Designing a minibinder against a polymerase nucleotidyl transferase domain-containing protein

Target sequence, which may be a single domain of the protein: MTKPRKTLERDIQRMVSRIVRRFRPERVILFGSHARGEGGPDSDVDLLVVMPVSGTKREKQLEVRRVLRGIRVPVDIIVTTPEDFEWRREVVGTIEYPAVKEGRLMYARA

Starting binder, 74 residues: PFSKEQLLEAATEFFAAKKFVSEDLIPDYAKALVARFLGGGDADEDDEDAEDLAALFDDDFLKKFEEFARKQLQ

The two are predicted to dock like this:
């Protein structure tokens, strides 16, 4: 059964809130098809999380996925550091470039 | 000395000026920020959206909002 649009927005907001509470990132950006209003029920929610990483980005992405357990929406988590984000957002071909150009900024640190 | 309505206007301007979130999110975020600022705990027990959004605003965020609101509303 396809979730209503308001329910999906609520689940996305729950994901963002859990990420922010646990990791206090610099920012969280929704990108991809759901940011463009084109996402279907089987499309991943694409989240870019900008925060410092002391281990590997892969390990951090797994940590982020673990706080999202229980939310039954397919999600793809990409973690980038603030340093990488600032230069990669200007480079065509990176994930950061379209995330900034067409993404929805869901959170930024004050 | 500020009314809830004044705080909502200040919170709206806070998000717009600082660009913390996309513009379409500002009404819900401003409402949640003011609720968190005034209540400090649970907002409405039946409002899951407000509780979820309130988690975004830690004490440091609230302090920066308070500083902004004092300048904006004076």
């Amino acid at each position: 059964m396809t979730k209503p649009r308001k329910t999906l927005e609520r689940d996305i907001q729950r994901m963002v809130s859990r990420i922010v509470r646990r990791f206090r990132p610099e920012r969280v950006i929704l990108f991809g098809s759901h940011a463009r209003g084109e996402g279907g029920p089987d499309s991943d929610v694409d989240l870019l999380v900008v925060m410092p990483v002391s281990g590997t980005k892969r390990e951090k992405q797994l940590e982020v996925r673990r706080v999202l357990r229980g939310i039954r929406v397919p999600v793809d988590i990409i973690v980038t550091t603030p340093e990488d984000f600032e230069w990669r957002r200007e480079v065509v071909g990176t994930i950061e470039y379209p995330a900034v150009k067409e993404g929805r900024l869901m959170y930024a640190r004050a | 000395p500020f009314s809830k309505e004044q705080l909502l206007e200040a919170a709206t301007e806070f998000f717009a000026a600082k660009k913390f979130v996309s513009e379409d999110l500002i009404p819900d975020y401003a409402k949640a920020l003011v609720a968190r600022f005034l209540g400090g705990g649970d907002a409405d027990e039946d409002d899951e959206d407000a509780e979820d959004l309130a988690a975004l605003f830690d004490d440091d965020f609230l302090k920066k909002f308070e500083e902004f609101a004092r300048k904006q509303l004076q």

The site combines a target helix (Arg10, Gln13, Arg14, Val16, Ser17, Val20 and Arg21, with Arg24 in the following loop) and a target strand (Arg104 to Ala108, trailing into Arg109 and Ala110). In the starting binder, loop residues Phe20 and Ser22 form backbone hydrogen bonds with that strand, and helix 2 rests against target Met106. Binder helix 3 lies along the target helix, while helix 4 meets target Ala110.

Nothing here is measured: all structures and outcomes are computed predictions. Each round makes changes to the reference, meaning the best design so far, which at first is the starting binder. Residues belong to the binder unless identified as the target's.

Round 1. Problem: What do A55G, D58N, F61N and K64I do together? Solution: They give a predicted loss, and the variant cannot be placed reliably on the target. In the reference, Asp58 forms a salt bridge with target Arg24, while Phe61 and Lys64 touch target Ala110. Asparagine lacks the charge for that bridge, and glycine may loosen helix 3, but the individual effects cannot be separated.

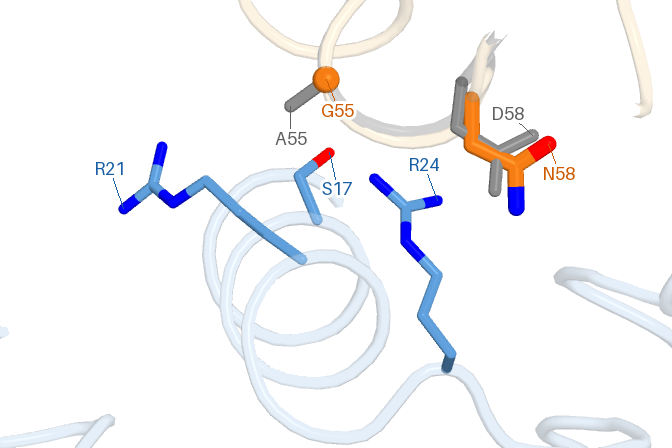
A55G and D58N overlaid on the reference pose near target Ser17, Arg21 and Arg24, with old side chains gray, new ones orange and target residues blue. Only one of the repeated predictions is pictured each time, with dashes for its possible hydrogen bonds; the discussion ignores those that don't recur across predictions.

Round 2. Problem: How does the binder fare with D24Y and D52W? Solution: It underperforms in silico. Asp24 and Asp52 originally pair with target Arg104 and Arg14, respectively. Neutral aromatic rings cannot supply those salt bridges, which may be why no dependable binding mode emerges.

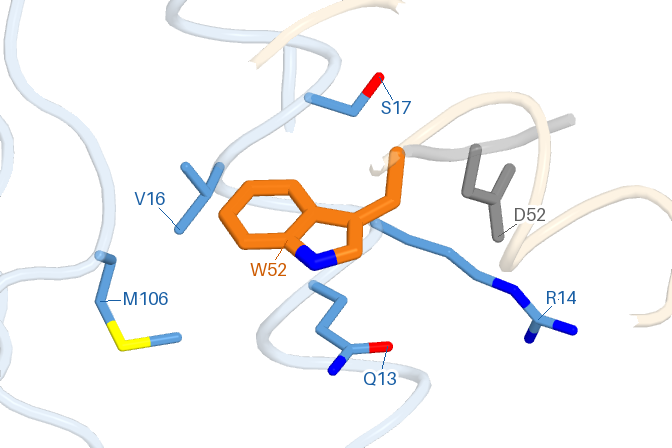
D52W beside target Gln13, Arg14 and Ser17.

Round 3. Problem: What follows from D42G and L53F? Solution: The pair is predicted to be harmful, leaving the binder's position uncertain. Asp42 lies in a loop with no lasting target contact, whereas Leu53 in helix 3 rests against target Gln13. A ring might crowd that spot, or glycine might make the loop too mobile.

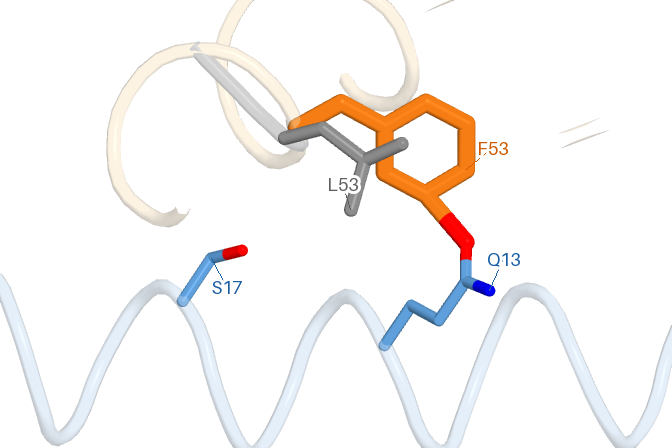
L53F near target Gln13 and Ser17.

Round 4. Problem: What is the effect of V21E, S22P, D24Q and L53F? Solution: The result is a predicted loss, with no convincing complex. Ser22 in the reference pairs its backbone with target Leu105; proline has neither an amide hydrogen nor a hydroxyl, so it probably suits this strand edge poorly. Glutamine at 24 also gives up the charge facing target Arg104.

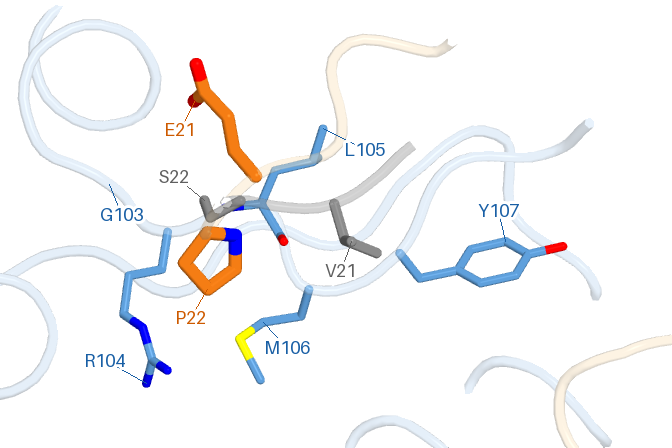
S22P and V21E superimposed on the reference pose along target Arg104 to Tyr107.

Round 5. Problem: How do F20L, V21L, F61I and K64L compare with the reference? Solution: They underperform in silico. Phe20, Phe61 and Lys64 originally surround target Ala110, and Lys64 hydrogen bonds to its backbone, which a leucine side chain cannot do. Altering all three may loosen this end of the interface, though the new pose is too uncertain to tell.

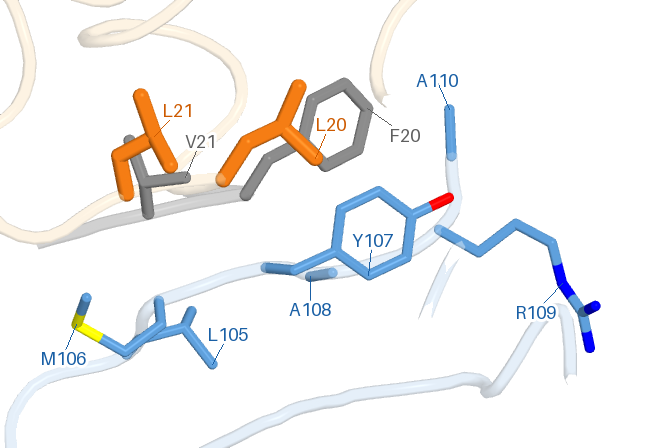
F20L and V21L alongside target Leu105 to Ala110.

Round 6. Problem: What happens with V21E, Y29S, E48D and L53F? Solution: This set is predicted to be harmful, and no clear docking arrangement appears. Tyr29 in the reference lies against target Met106 and hydrogen bonds to its backbone, while Glu48 pairs with target Arg14. Serine and aspartate keep the hydroxyl and the charge, but may be too short to reach these partners.

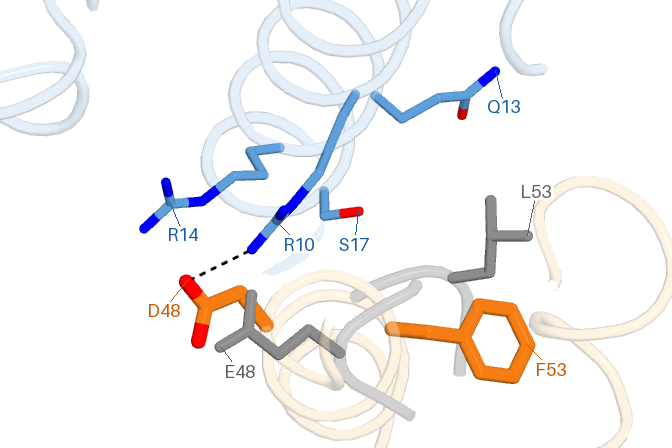
E48D and L53F with target Arg10, Gln13, Arg14 and Ser17.

Round 7. Problem: Where do the aromatic changes V21Y, L25Y, L56Y and K64F lead? Solution: They lead to a predicted loss. In the reference, Leu25 touches target Met106, and Leu56 sits against target Val20 and Tyr107. Rings may be too bulky there, although without a trustworthy pose that remains an inference.

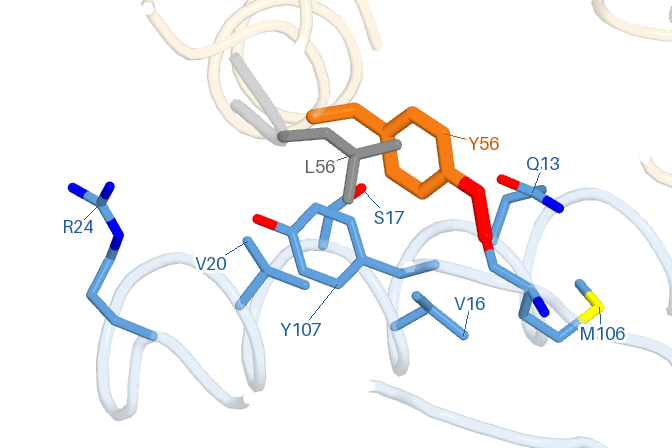
L56Y among target Val16, Val20, Arg24 and Tyr107.

Round 8. Problem: What comes of F20I, S22Y, Y29W and D58N? Solution: The variant underperforms in silico and has no well-defined placement. Phe20, Ser22 and Tyr29 all hydrogen bond to the target strand in the reference, so reshaping them together could disturb the pairing. The charge opposite target Arg24 disappears as well.

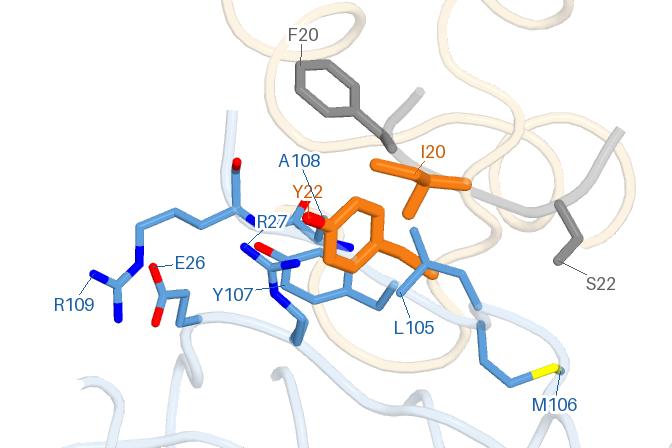
F20I and S22Y overlaid on the reference pose beside target Leu105 to Arg109.

Round 9. Problem: How does the design respond to F20Y, V21A, L56I and F61L? Solution: It shows a predicted loss, so the starting binder is still the reference. Isoleucine branches closer to the backbone than Leu56 and may fit target Val20 and Tyr107 less well. With no reliable complex to inspect, the contacts cannot identify the cause.

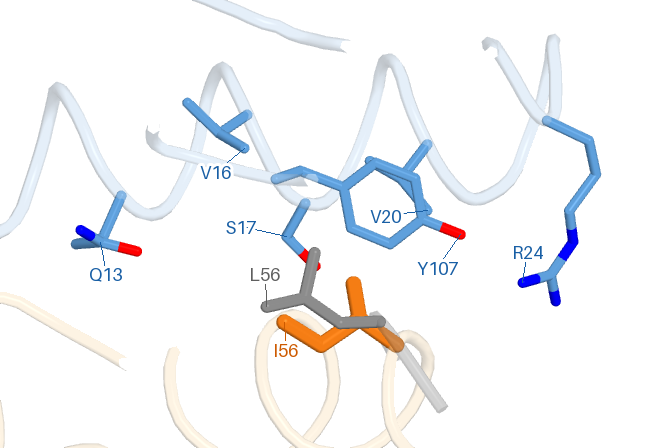
L56I facing target Val16, Val20 and Tyr107.

Round 10. Problem: What do F20L and L56M do together? Solution: They give a large predicted gain and are carried forward in a new reference. Met56 keeps leucine's contacts with target Val20, Tyr107 and Arg24 and also reaches target Val16 and Ser17. Its longer, flexible side chain plausibly fills the space between the target's helix and strand better. Leu20 stops touching target Arg109 but preserves the backbone bond to target Ala108. Elsewhere, Phe14, Ala55 and Phe61 gain packing against target Ala110, Arg21 and Tyr107, respectively, while Asp52 loses its packing against target Arg14. Neither change can take sole credit, and F20L also appears in the losing combination of round 5.

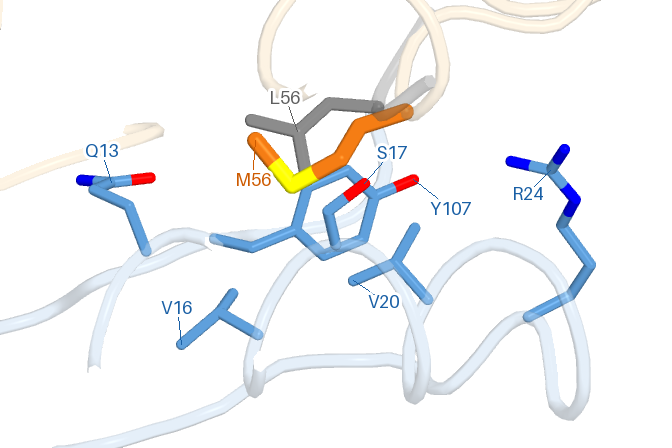
L56M among target Val16, Ser17, Val20 and Tyr107.

Round 11. Problem: What is the effect of S22F and M56Q? Solution: The pair is predicted to be very harmful, and the binder no longer docks convincingly. Glutamine is about as long as methionine but would bring a polar amide to target Val16, Val20 and Tyr107. Phenylalanine removes the Ser22 hydroxyl that bonds to the backbone of target Leu105. Either could account for the loss.

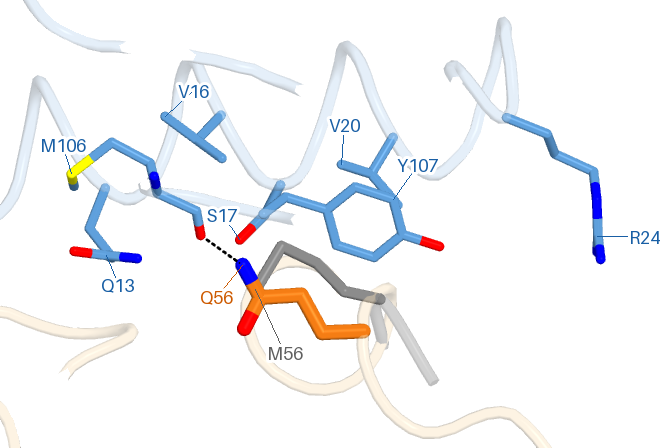
M56Q near target Val16, Val20 and Tyr107.

Round 12. Problem: How does the binder fare with F37Y, D46E, A50F and F61Q? Solution: It outperforms the reference in silico and replaces it, keeping all four changes. Gln61 in helix 4 gives up phenylalanine's contact with target Ala110, but stays against target Tyr107 and adds a hydrogen bond to it. Val21 also settles against target Met106. An amide is a natural partner for a tyrosine hydroxyl, making F61Q a plausible contributor. The other changed positions have no persistent target contact before or after, though they could act through the fold.

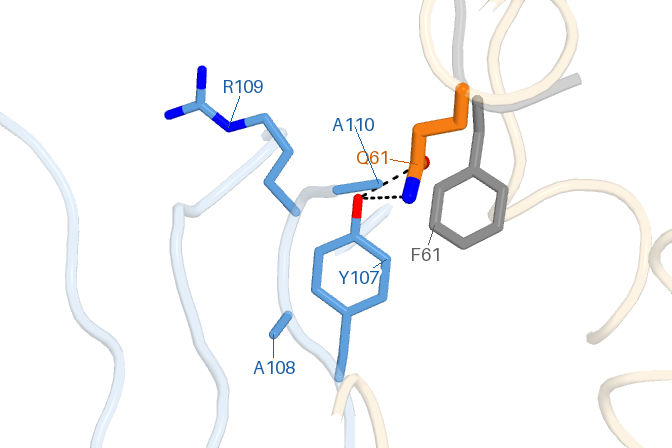
F61Q beside target Tyr107 to Ala110.

Round 13. Problem: What follows from L20M and Q61M? Solution: A predicted loss follows. Met61 has no stable contact with the target, so both the hydrogen bond and the packing at target Tyr107 are gone. Met20 retains the backbone bond to target Ala108 but no longer packs against it. Phe14 and Val21 lose their packing too, and Tyr29 loses a hydrogen bond to target Gln13. New contacts from Asp52 to target Arg14 and from the Met56 backbone to target Ser17 apparently do not compensate.

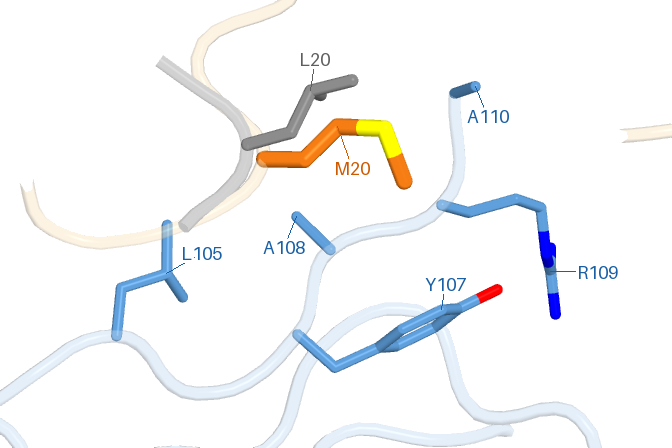
L20M near target Tyr107, Ala108 and Ala110.

Round 14. Problem: What happens with F14I, Y29Q, L53A and Q61N? Solution: The variant underperforms by a wide margin in silico, with its placement unresolved. In the reference, Tyr29 spans target Gln13 and Met106 with both packing and hydrogen bonds, a role glutamine may be unable to fill. The shorter Asn61 might also miss target Tyr107, and Ile14 replaces a ring that touches target Ala110. Leu53 only grazes the target beforehand.

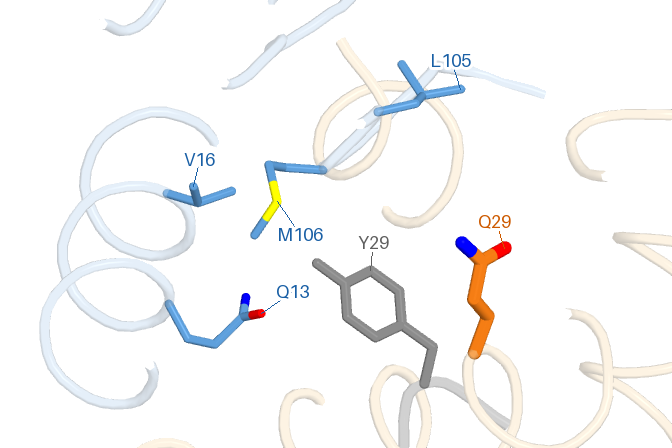
Y29Q superimposed on the reference pose with target Gln13, Val16, Leu105 and Met106.

Round 15. Problem: What comes of F14Y, L20V, Y29L and M56Q? Solution: The outcome is a large predicted loss, without a credible complex. Leu29 lacks the hydroxyl that ties tyrosine to the backbone of target Met106. As in round 11, Gln56 would face a largely nonpolar patch, which suggests a mismatch without isolating it.

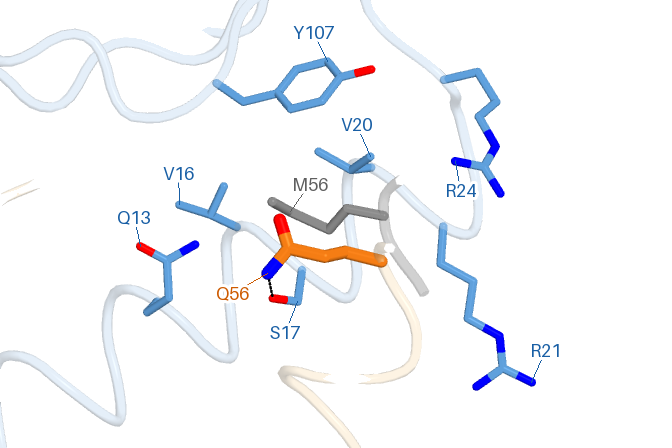
M56Q with target Val16, Ser17, Val20 and Tyr107.

Round 16. Problem: How do L20F, V21I, K64S and R70K compare with the reference? Solution: They are predicted to be strongly harmful. Ser64 loses lysine's hydrogen bond and packing at target Ala110, probably for lack of reach. Phe20 keeps its backbone bond to target Ala108 but not the packing there, and Ile21 only brushes the strand. Contacts from Phe14 to target Ala110 and Met56 to target Val16 vanish, as does the Tyr29 hydrogen bond to target Gln13. Position 70 stays out of steady contact. The fit of Met56 thus seems to depend on the rest of the interface.

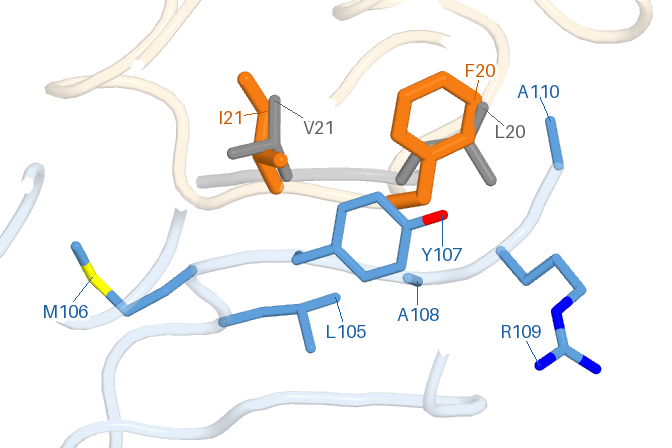
L20F and V21I along target Leu105 to Ala110.

Round 17. Problem: Where do L53I, M56F, Q61F and K64S lead? Solution: They produce a large predicted loss. Phe56 packs against the same residues as methionine but loses the backbone hydrogen bond to target Arg24. Phe61 meets target Ala110 instead of target Tyr107, and Ile53 and Ser64 make only glancing contact. Val21 and Tyr29 no longer pack against target Met106, nor Ala55 against target Arg21, suggesting that the rigid rings shift the binder.

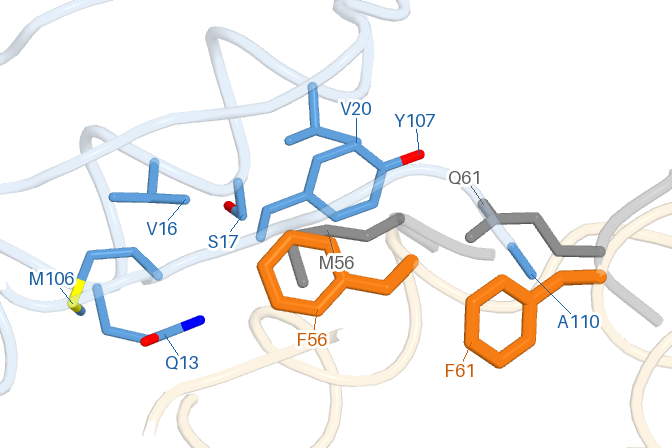
M56F and Q61F near target Val20, Met106, Tyr107 and Ala110.

Round 18. Problem: How does the design respond to E46D, L53I, M56F and Q61F? Solution: It underperforms heavily in silico. Ile53 now rests against target Gln13, and position 46 still has no regular partner. The hydrogen bonds from positions 56 and 61 are again missing, as is the packing of Val21 and Tyr29 against target Met106. Because Lys64 is intact this time, the three changes shared with round 17 are the likely cause.

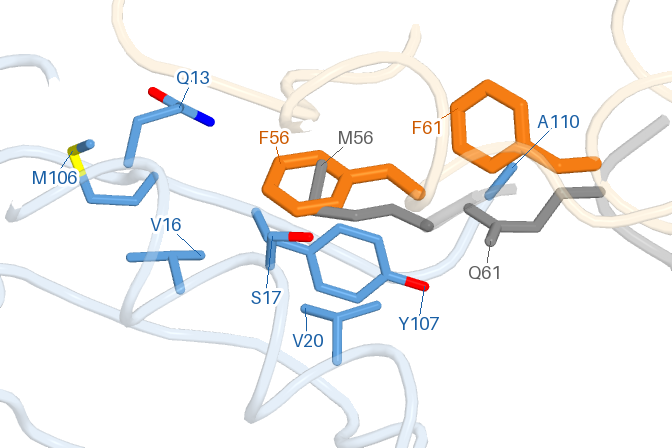
M56F and Q61F with target Gln13, Val16, Met106 and Tyr107.

Round 19. Problem: What is the effect of F14E, L25I, L53K and M56F? Solution: The combination is predicted to be very harmful and yields no dependable pose. Glu14 puts a charge where a ring meets target Ala110, and Lys53 adds positive charge near the arginine-rich target helix. Either may be unfavorable, as may Phe56 or the reshaping of Leu25, which lies against target Arg104 and Met106.

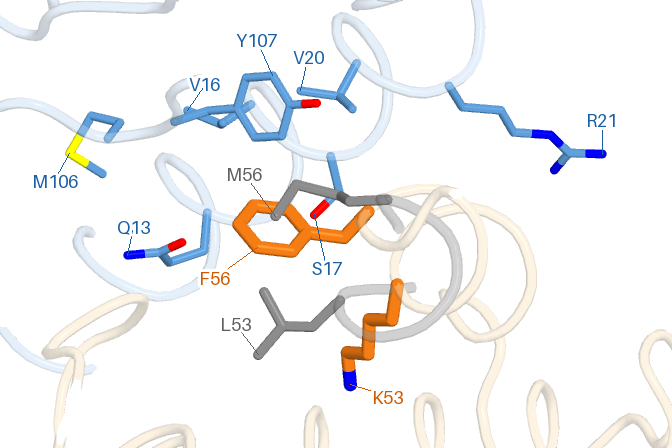
M56F and L53K facing target Gln13, Ser17, Val20 and Tyr107.

The best design overall comes from round 12. It carries F20L, F37Y, D46E, A50F, L56M and F61Q, and far outperforms the start in silico, with a confidently predicted interface.

Final sequence: PFSKEQLLEAATEFFAAKKLVSEDLIPDYAKALVARYLGGGDADEEDEDFEDLAAMFDDDQLKKFEEFARKQLQ

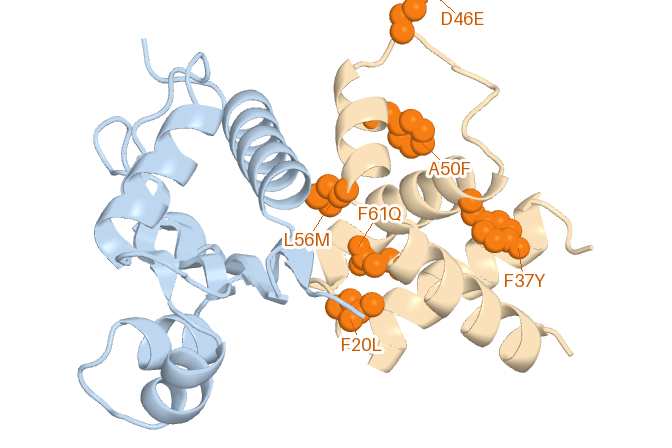
The final complex, with the target pale blue, the binder pale orange and side chains that differ from the start shown as orange spheres.

What does this target want from a binder? Since every round combines changes, preferences at single positions are inferences. The predictions favor flexible, nonpolar methionine at 56, against target Val16, Ser17, Val20 and Tyr107, and glutamine at 61 to hydrogen bond with that tyrosine. Along the target strand, they favor Leu20 and Ser22 pairing with target Ala108 and Leu105, while Val21, Leu25 and Tyr29 cover target Met106. The ring of Phe14 and the long side chain of Lys64 hold target Ala110. Acidic residues suit the surrounding arginines: in the final model, Asp24 pairs with target Arg104, Asp49 with target Arg10 and Arg14, and Asp52 with target Arg21.

The predictions disfavor combinations that put an aromatic ring, isoleucine or glutamine at 56, replace Ser22 or Tyr29, remove the hydrogen bonding at 61 or 64, or neutralize the acids facing the target's arginines.